Mutational analysis of a minibinder against a mycobacterial ANTAR domain protein

Target, an ANTAR domain-containing protein from Mycobacteriaceae: MVLSLLTGSDGPVSSSLSARSLDIAKGVLIVLRGCDAAAAFDELVAASRRHRLPIFTLADALVAVAAGGTRRAAHLSAQVARAVEQEWGPLLAPRGATDTGDGLAE

Starting 75-residue minibinder: SSLREFMEKMLKNILEFDDLDEEVAKEIRKFMKEELPNVTKEKALKELDKLEKMSKSDFPKANFKDARTYIKSMN

Here is the predicted structure of the unmutated complex.
Amino acid sequence: MVLSLLTGSDGPVSSSLSARSLDIAKGVLIVLRGCDAAAAFDELVAASRRHRLPIFTLADALVAVAAGGTRRAAHLSAQVARAVEQEWGPLLAPRGATDTGDGLAE
Amino acid sequence: SSLREFMEKMLKNILEFDDLDEEVAKEIRKFMKEELPNVTKEKALKELDKLEKMSKSDFPKANFKDARTYIKSMN
């Protein structure tokens, strides 16, 4: 069970832009906002326009942040990471606690 | 229906971009009127490729390219 992914020469398959990212991002928003898929898509569209970032770029970033924080999001540029934080930072805060901070408040 | 819904929402969003070329906007509106009701995967991919090549602005161009990638993965 050792070493299967050490090489990481899977650029085409694990590219940050994939159709799964958009569908998963909609799913993330559906769960966190309690909205439907159309509303989730509209939200991603509006964010894309607001930040001038491609929709799939934002969708991938949202999924990466939602899936587990910094390791999954390490490939994101500062601009993309900031956009995700501005748009969805409070929403992505751990829901196990109340609406108190996710470690951002000092 | 999911293809048509995706194309409609995506193209409507791109139509609101301030940096969208007028010729690209006209082509989008024509496609939405004439082809979108009966859109197929092949027609959608061809149109997005055309729109990408027509685009002078980088942001709309990137969005057309991303949309093509998404549609290619649809069942």

The target site combined hydrophobic residues (Leu22, Phe41, Val45, Ile55, Phe56) with charged ones (Asp23, Lys26, Asp42, Arg49, Arg52) and a loop running from Arg52 to Pro54. The binder faced it with helix 1, the following loop and helix 4. No binder was made or assayed, and all structures and outcomes are predictions. Each trial mutated the best binder so far, called the reference, which was replaced only when stated.

In trial 1, p.Ala62Leu with p.Asp66Asn ranked lower than the starting design. In helix 4, Ala62 had grazed target Pro54 and Asp66 had rested against target Phe56. The variant could not be placed reliably, leaving the cause unresolved.

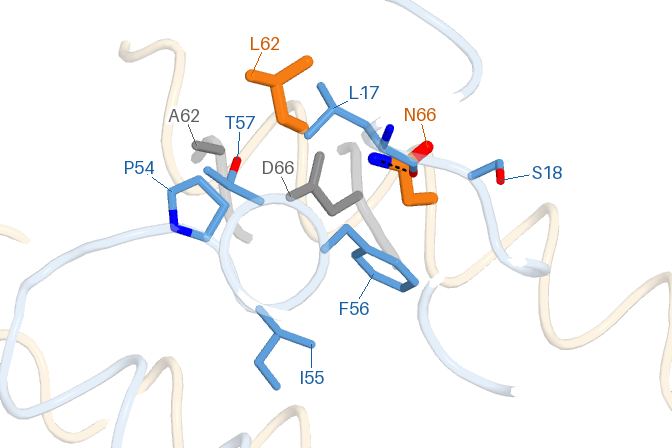
Mutations p.Asp66Asn and p.Ala62Leu near target Pro54 and Phe56, with old side chains gray, new ones orange and target residues blue. Each close-up shows one of several predicted models, with close polar atoms joined by dashes; the text goes by what most predictions agree on, which may be fewer bonds.

Trial 2, p.Asn13Phe, left predicted affinity about unchanged. This helix 1 position exchanged contact with target Val45 for target Ser48, and binder Glu16 stopped leaning on target Arg49. An aromatic ring alone apparently offered no net gain.

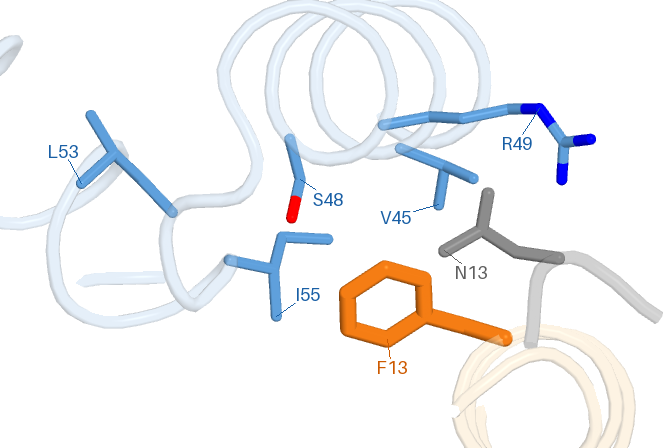
Mutation p.Asn13Phe with target Val45 and Ser48.

In trial 3, p.Glu16Ser was predicted to be advantageous and became the reference. The helix 1 serine gave up a salt bridge to target Arg49 but still touched it, while binder Asn13 gained a hydrogen bond to target Ser48 and contact with target Ile55. The smaller side chain may have let the helix settle more favorably.

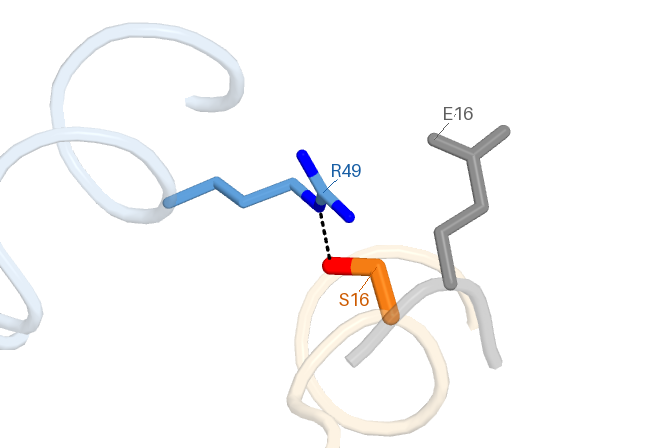
Mutation p.Glu16Ser with target Arg49.

Trial 4 combined p.Ser16Asp, p.Asp19Tyr, p.Asn63Ile and p.Lys65Arg, and scored below the reference. It replaced the serine beside target Arg49 and the loop aspartate paired with target Arg52. In helix 4, Asn63 had only skimmed the target and Lys65 had made no lasting contact. Losing the ion pair may have hurt, but no dependable binding mode emerged.

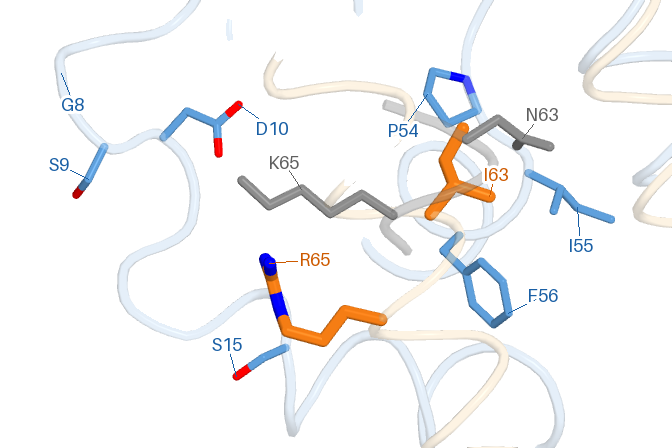
Mutations p.Asn63Ile and p.Lys65Arg near target Pro54, Ile55 and Phe56.

With p.Lys9Glu, p.Asn13Tyr, p.Pro60Phe and p.Tyr70Arg, trial 5 ranked far higher and became the reference. The binder shifted on the target. In helix 1, Glu9 paired with target Lys26, whereas lysine had paired with target Asp42. Tyr13 lay against target Val45, Ser48 and Ile55, hydrogen bonding to Ser48 and the Ile55 backbone. In helix 4, Phe60 merely brushed target Arg52. Arg70 traded the tyrosine's hydrogen bond to target Asp23 for one to the target Ser18 backbone and a salt bridge to target Asp60. The gain could not be assigned to any one mutation.

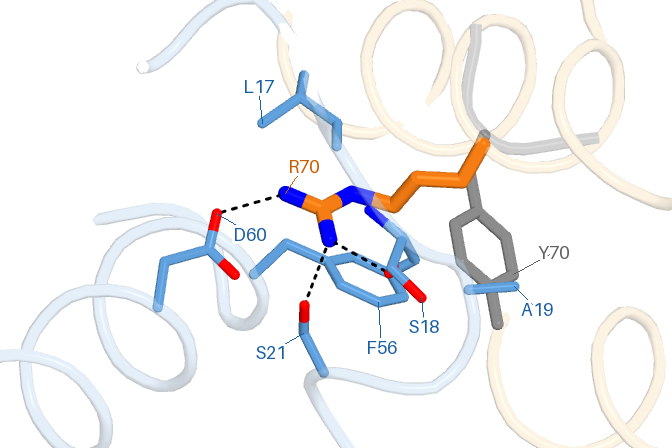
Mutation p.Tyr70Arg with target Ser18, Ala19, Phe56 and Asp60, the old binder overlaid on the new pose.

The trial 6 variant, p.Tyr13His with p.Phe17Tyr, was far less likely to bind, by the model. His13 kept the hydrogen bond to target Ser48 but, perhaps being too short, lost that to the Ile55 backbone. In the binder loop, Tyr17 stayed against target Arg49 and added contacts with Ser48 and Arg52, yet the pair still fell short.

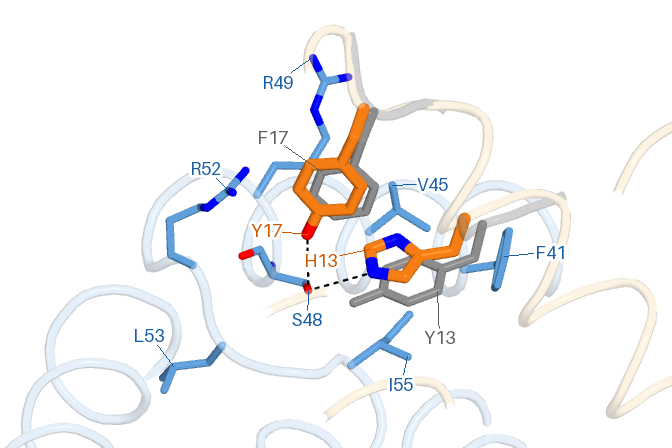
Mutations p.Tyr13His and p.Phe17Tyr with target Ser48, Arg49, Arg52 and Ile55.

In trial 7, p.Asp19Asn, p.Asp66Phe, p.Thr69Ser and p.Arg70Pro together scored far below the reference, with no trustworthy pose. Binder Asp66 and Thr69 had made little or no contact, but the charges that paired with target Arg52 and Asp60 were removed. Proline, which lacks a backbone NH, may also have distorted helix 4.

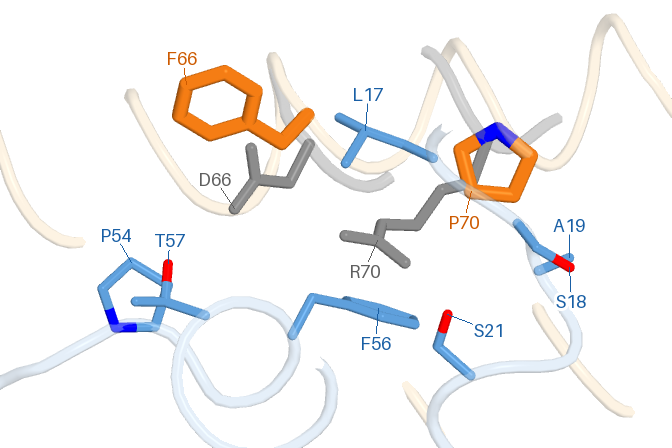
Mutations p.Arg70Pro and p.Asp66Phe near target Ser18, Ala19 and Phe56, the variant overlaid on the earlier pose.

Predicted affinity was much lower in trial 8, with p.Tyr13Arg and p.Phe60Met. Binder Arg13 left the tyrosine's site for target Phe41 and Asp42, and Met60 made no lasting contact. The binder moved, and its Asp19 switched from target Arg52 to Arg49. The new salt bridges apparently did not replace the ring's fit and hydrogen bonds.

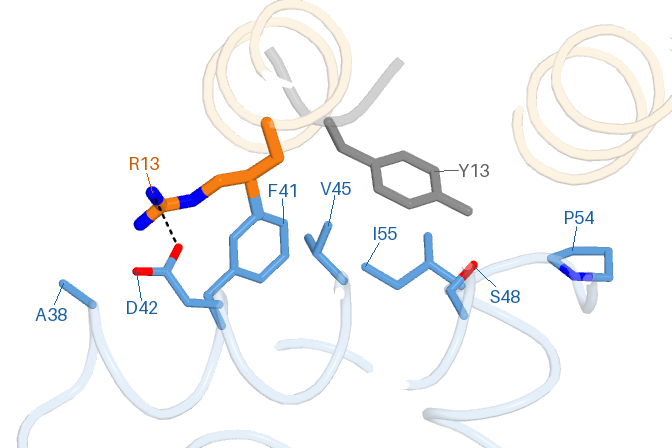
Mutation p.Tyr13Arg with target Phe41, Asp42, Val45 and Ser48.

Trial 9, p.Phe17Asn alone, was predicted to be strongly damaging. The loop phenylalanine had lain against target Arg49, which asparagine scarcely reached, and binder Tyr13 lost its hydrogen bond to the target Ile55 backbone. The ring probably both covered the arginine and steadied the nearby tyrosine.

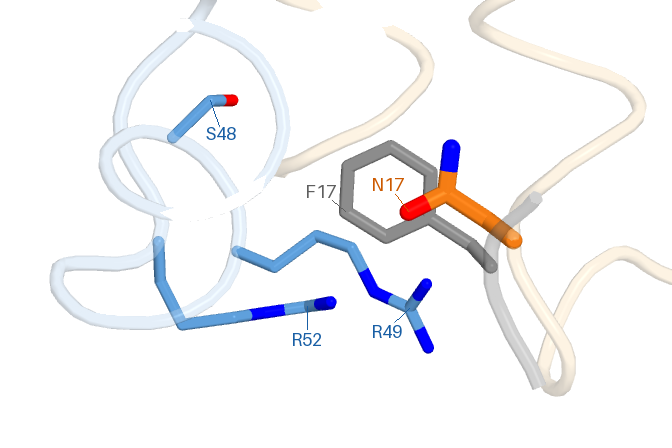
Mutation p.Phe17Asn with target Ser48, Arg49 and Arg52.

In trial 10, p.Lys12Arg with p.Asp66Gln scored above the reference and replaced it. Position 12 in helix 1 made no persistent contact before or after. Where Asp66 had only skimmed the surface, the longer, neutral Gln66 settled against target Pro54 and Phe56 and hydrogen bonded to Thr57. This was a plausible source of the gain, although it was not tried alone.

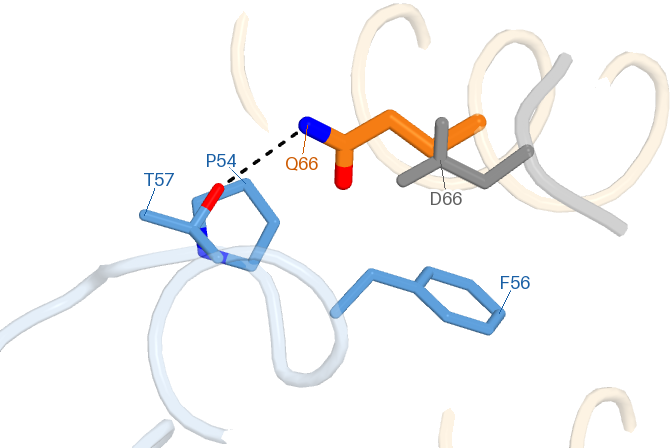
Mutation p.Asp66Gln with target Pro54, Phe56 and Thr57.

Trial 11 altered helix 1 with p.Phe6Met, p.Glu9Val, p.Tyr13His and p.Ser16Glu, and ranked far lower. Met6 kept contact with target Phe56, and Glu16 made a backbone hydrogen bond to target Arg49. However, Val9 could not pair with target Lys26, and His13 made neither of the tyrosine's hydrogen bonds. These polar losses may have dominated.

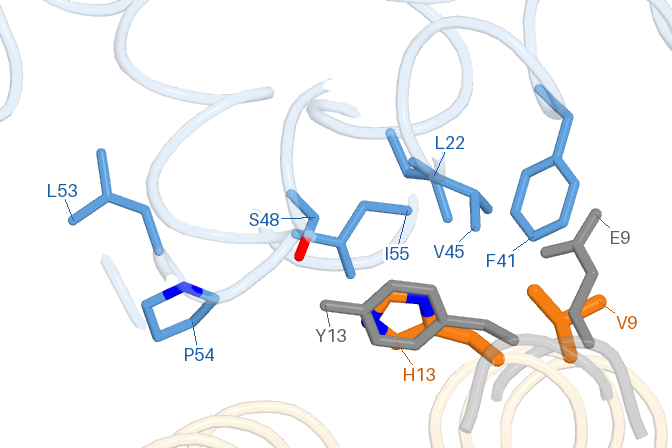
Mutations p.Tyr13His and p.Glu9Val with target Phe41, Val45, Ser48 and Ile55.

For trial 12, p.Phe59Val with p.Arg70Lys, predicted affinity was much lower. In helix 4, Phe59 had spanned target Arg52, Leu53 and Pro54, whereas valine reached only Arg52. Lys70 paired with target Asp23 but lost arginine's hydrogen bonds to the target backbone at Ser18 and Ala19. Either loss could have been responsible.

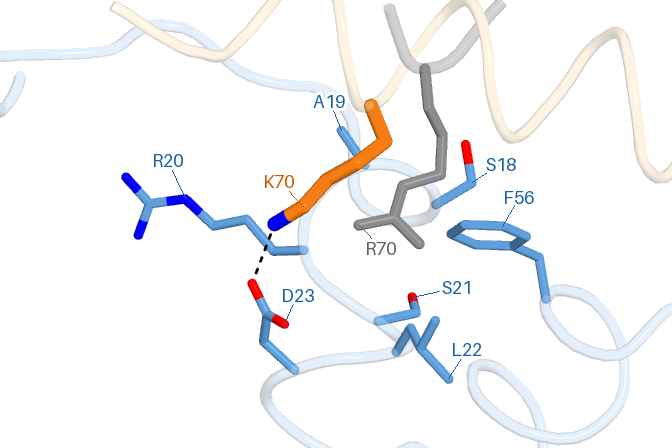
Mutation p.Arg70Lys with target Ser18, Ala19, Asp23 and Phe56.

The model judged trial 13, p.Phe6Arg with p.Phe59Thr, far less likely to bind and found no convincing pose. Polar side chains replaced the rings that had met target Phe56 and the Arg52 to Pro54 loop, presumably weakening hydrophobic contact from both helices.

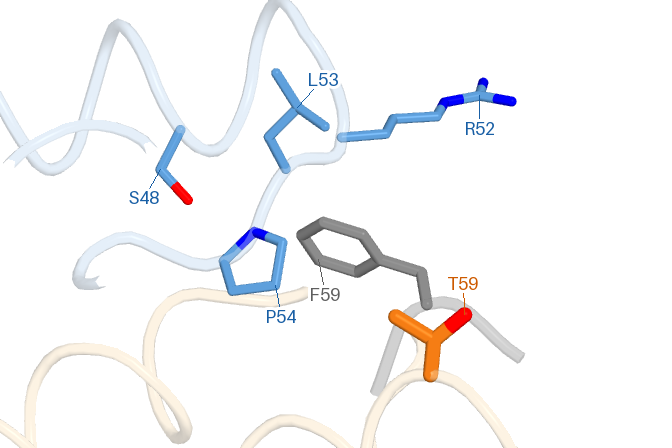
Mutation p.Phe59Thr with target Arg52, Leu53 and Pro54.

Trial 14, p.Tyr13Ser, scored below the reference. Serine retained contact only with target Ile55 and made neither hydrogen bond, suggesting that a hydroxyl needed the ring's reach and bulk. A new salt bridge from binder Asp18 to target Arg49 may have softened the loss.

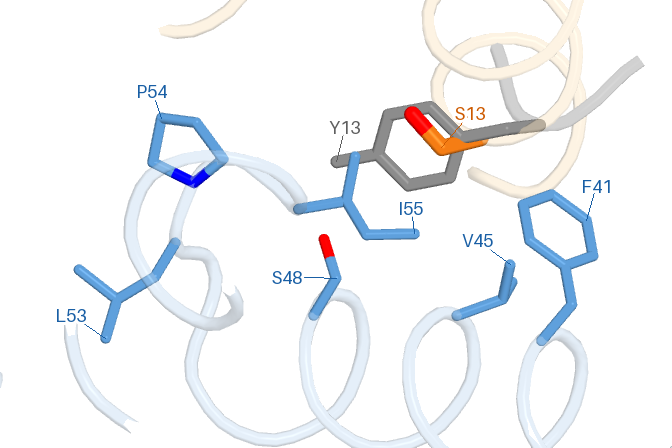
Mutation p.Tyr13Ser with target Val45, Ser48 and Ile55.

In trial 15, p.Ala62Glu with p.Ala67Leu was predicted to be tolerated, ranking about level with the reference. Both larger helix 4 residues behaved like the alanines, Glu62 grazing target Pro54 and Leu67 touching target Phe56. Small gains elsewhere brought no clear benefit.

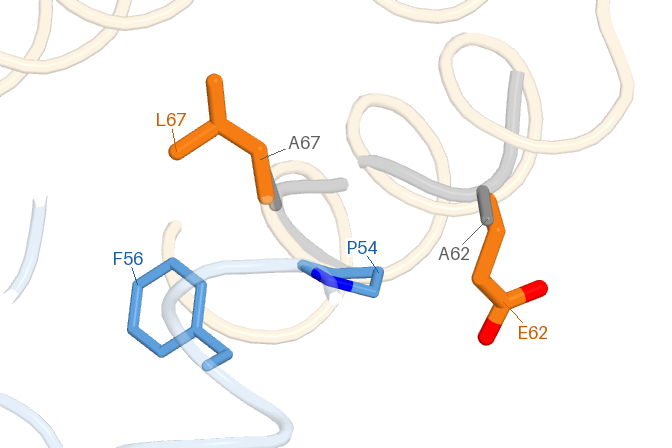
Mutations p.Ala67Leu and p.Ala62Glu with target Pro54 and Phe56.

Trial 16, p.Met10Leu with p.Tyr13Phe, ranked far lower. Leu10 in helix 1 still met target Phe56. Phe13 touched the same residues as tyrosine but lacked the hydroxyl for bonding to target Ser48 and the Ile55 backbone. This pointed to the hydroxyl, although the leucine may have contributed.

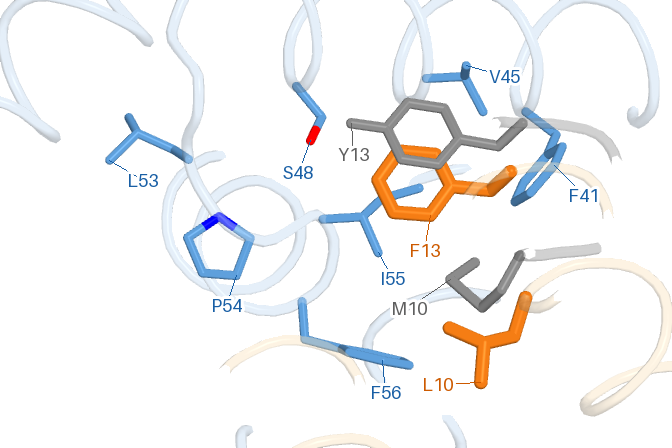
Mutations p.Tyr13Phe and p.Met10Leu with target Ser48, Ile55 and Phe56.

With p.Glu9Tyr and p.Arg70Ile, trial 17 had lower predicted affinity. Both positions kept their nonpolar contacts, but Tyr9 lost the salt bridge to target Lys26 and Ile70 the hydrogen bonds to the target Ser18 and Ala19 backbone. Shape alone seemed insufficient at one or both.

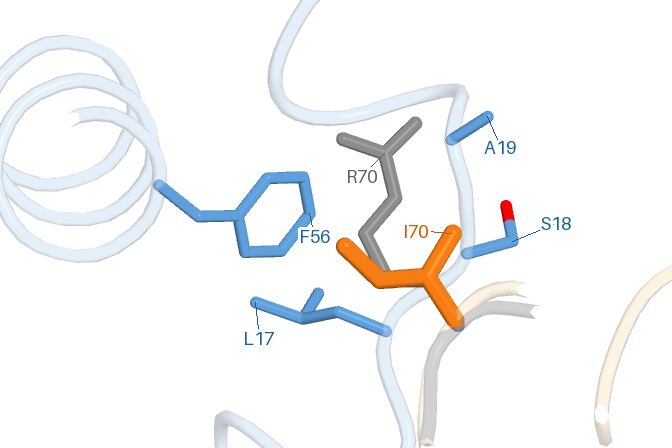
Mutation p.Arg70Ile with target Ser18, Ala19 and Phe56, the old binder overlaid on the new pose.

In trial 18, p.Leu11Ala with p.Ser55Thr ranked higher and became the reference. Neither position, in helix 1 and a binder loop respectively, engaged the target before or after. Binder Phe17 gained contact with target Ser48 and Gln66 with target Leu17, while Arg70 came near the like-charged target Arg20. The contacts did not clearly explain the gain, which may have been indirect.

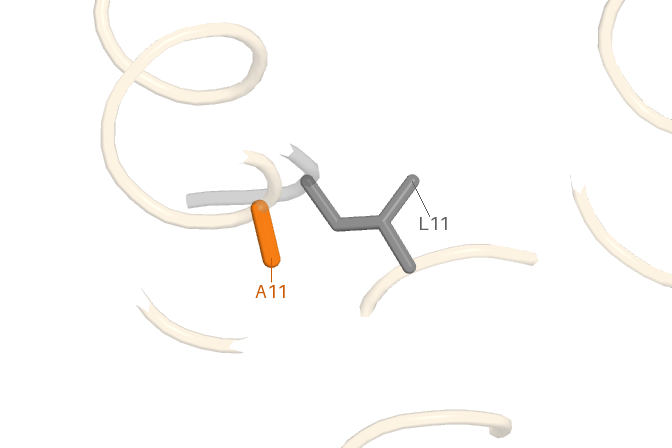
Mutation p.Leu11Ala, with no target residue close enough to be drawn.

This last variant was the best overall and ranked far above the start. It carried p.Lys9Glu, p.Leu11Ala, p.Lys12Arg, p.Asn13Tyr, p.Glu16Ser, p.Ser55Thr, p.Pro60Phe, p.Asp66Gln and p.Tyr70Arg. In its confidently modelled interface, binder Arg12 paired with target Asp42 and Arg70 with target Asp23.

Final design: SSLREFMEEMARYILSFDDLDEEVAKEIRKFMKEELPNVTKEKALKELDKLEKMTKSDFFKANFKQARTRIKSMN

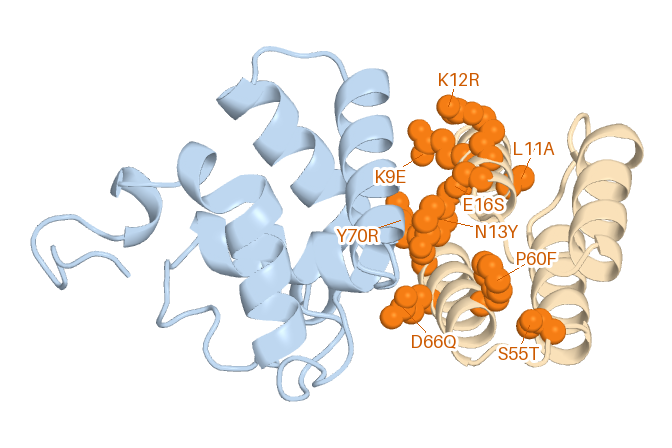
The final complex, with the target pale blue, the binder pale orange and side chains that differ from the start as orange spheres.

Overall, the predictions favored a tyrosine at binder position 13, whose ring covered target Val45 and Ile55 while it hydrogen bonded to Ser48 and the Ile55 backbone. They also favored phenylalanine at 17 against target Arg49, and serine over glutamate at 16. Evidence from combined mutations further supported aromatic residues at 6 and 59, against target Phe56 and the Arg52 to Pro54 loop. It likewise supported acids at 9 and 19 for target Lys26 and Arg52, glutamine at 66 for target Thr57, and arginine at 70 for the target backbone near Ala19. The changes to avoid, by the model, were replacing Tyr13, shrinking Phe17 or Phe59, and removing these charged or hydrogen-bonding groups, even where nonpolar contact was preserved.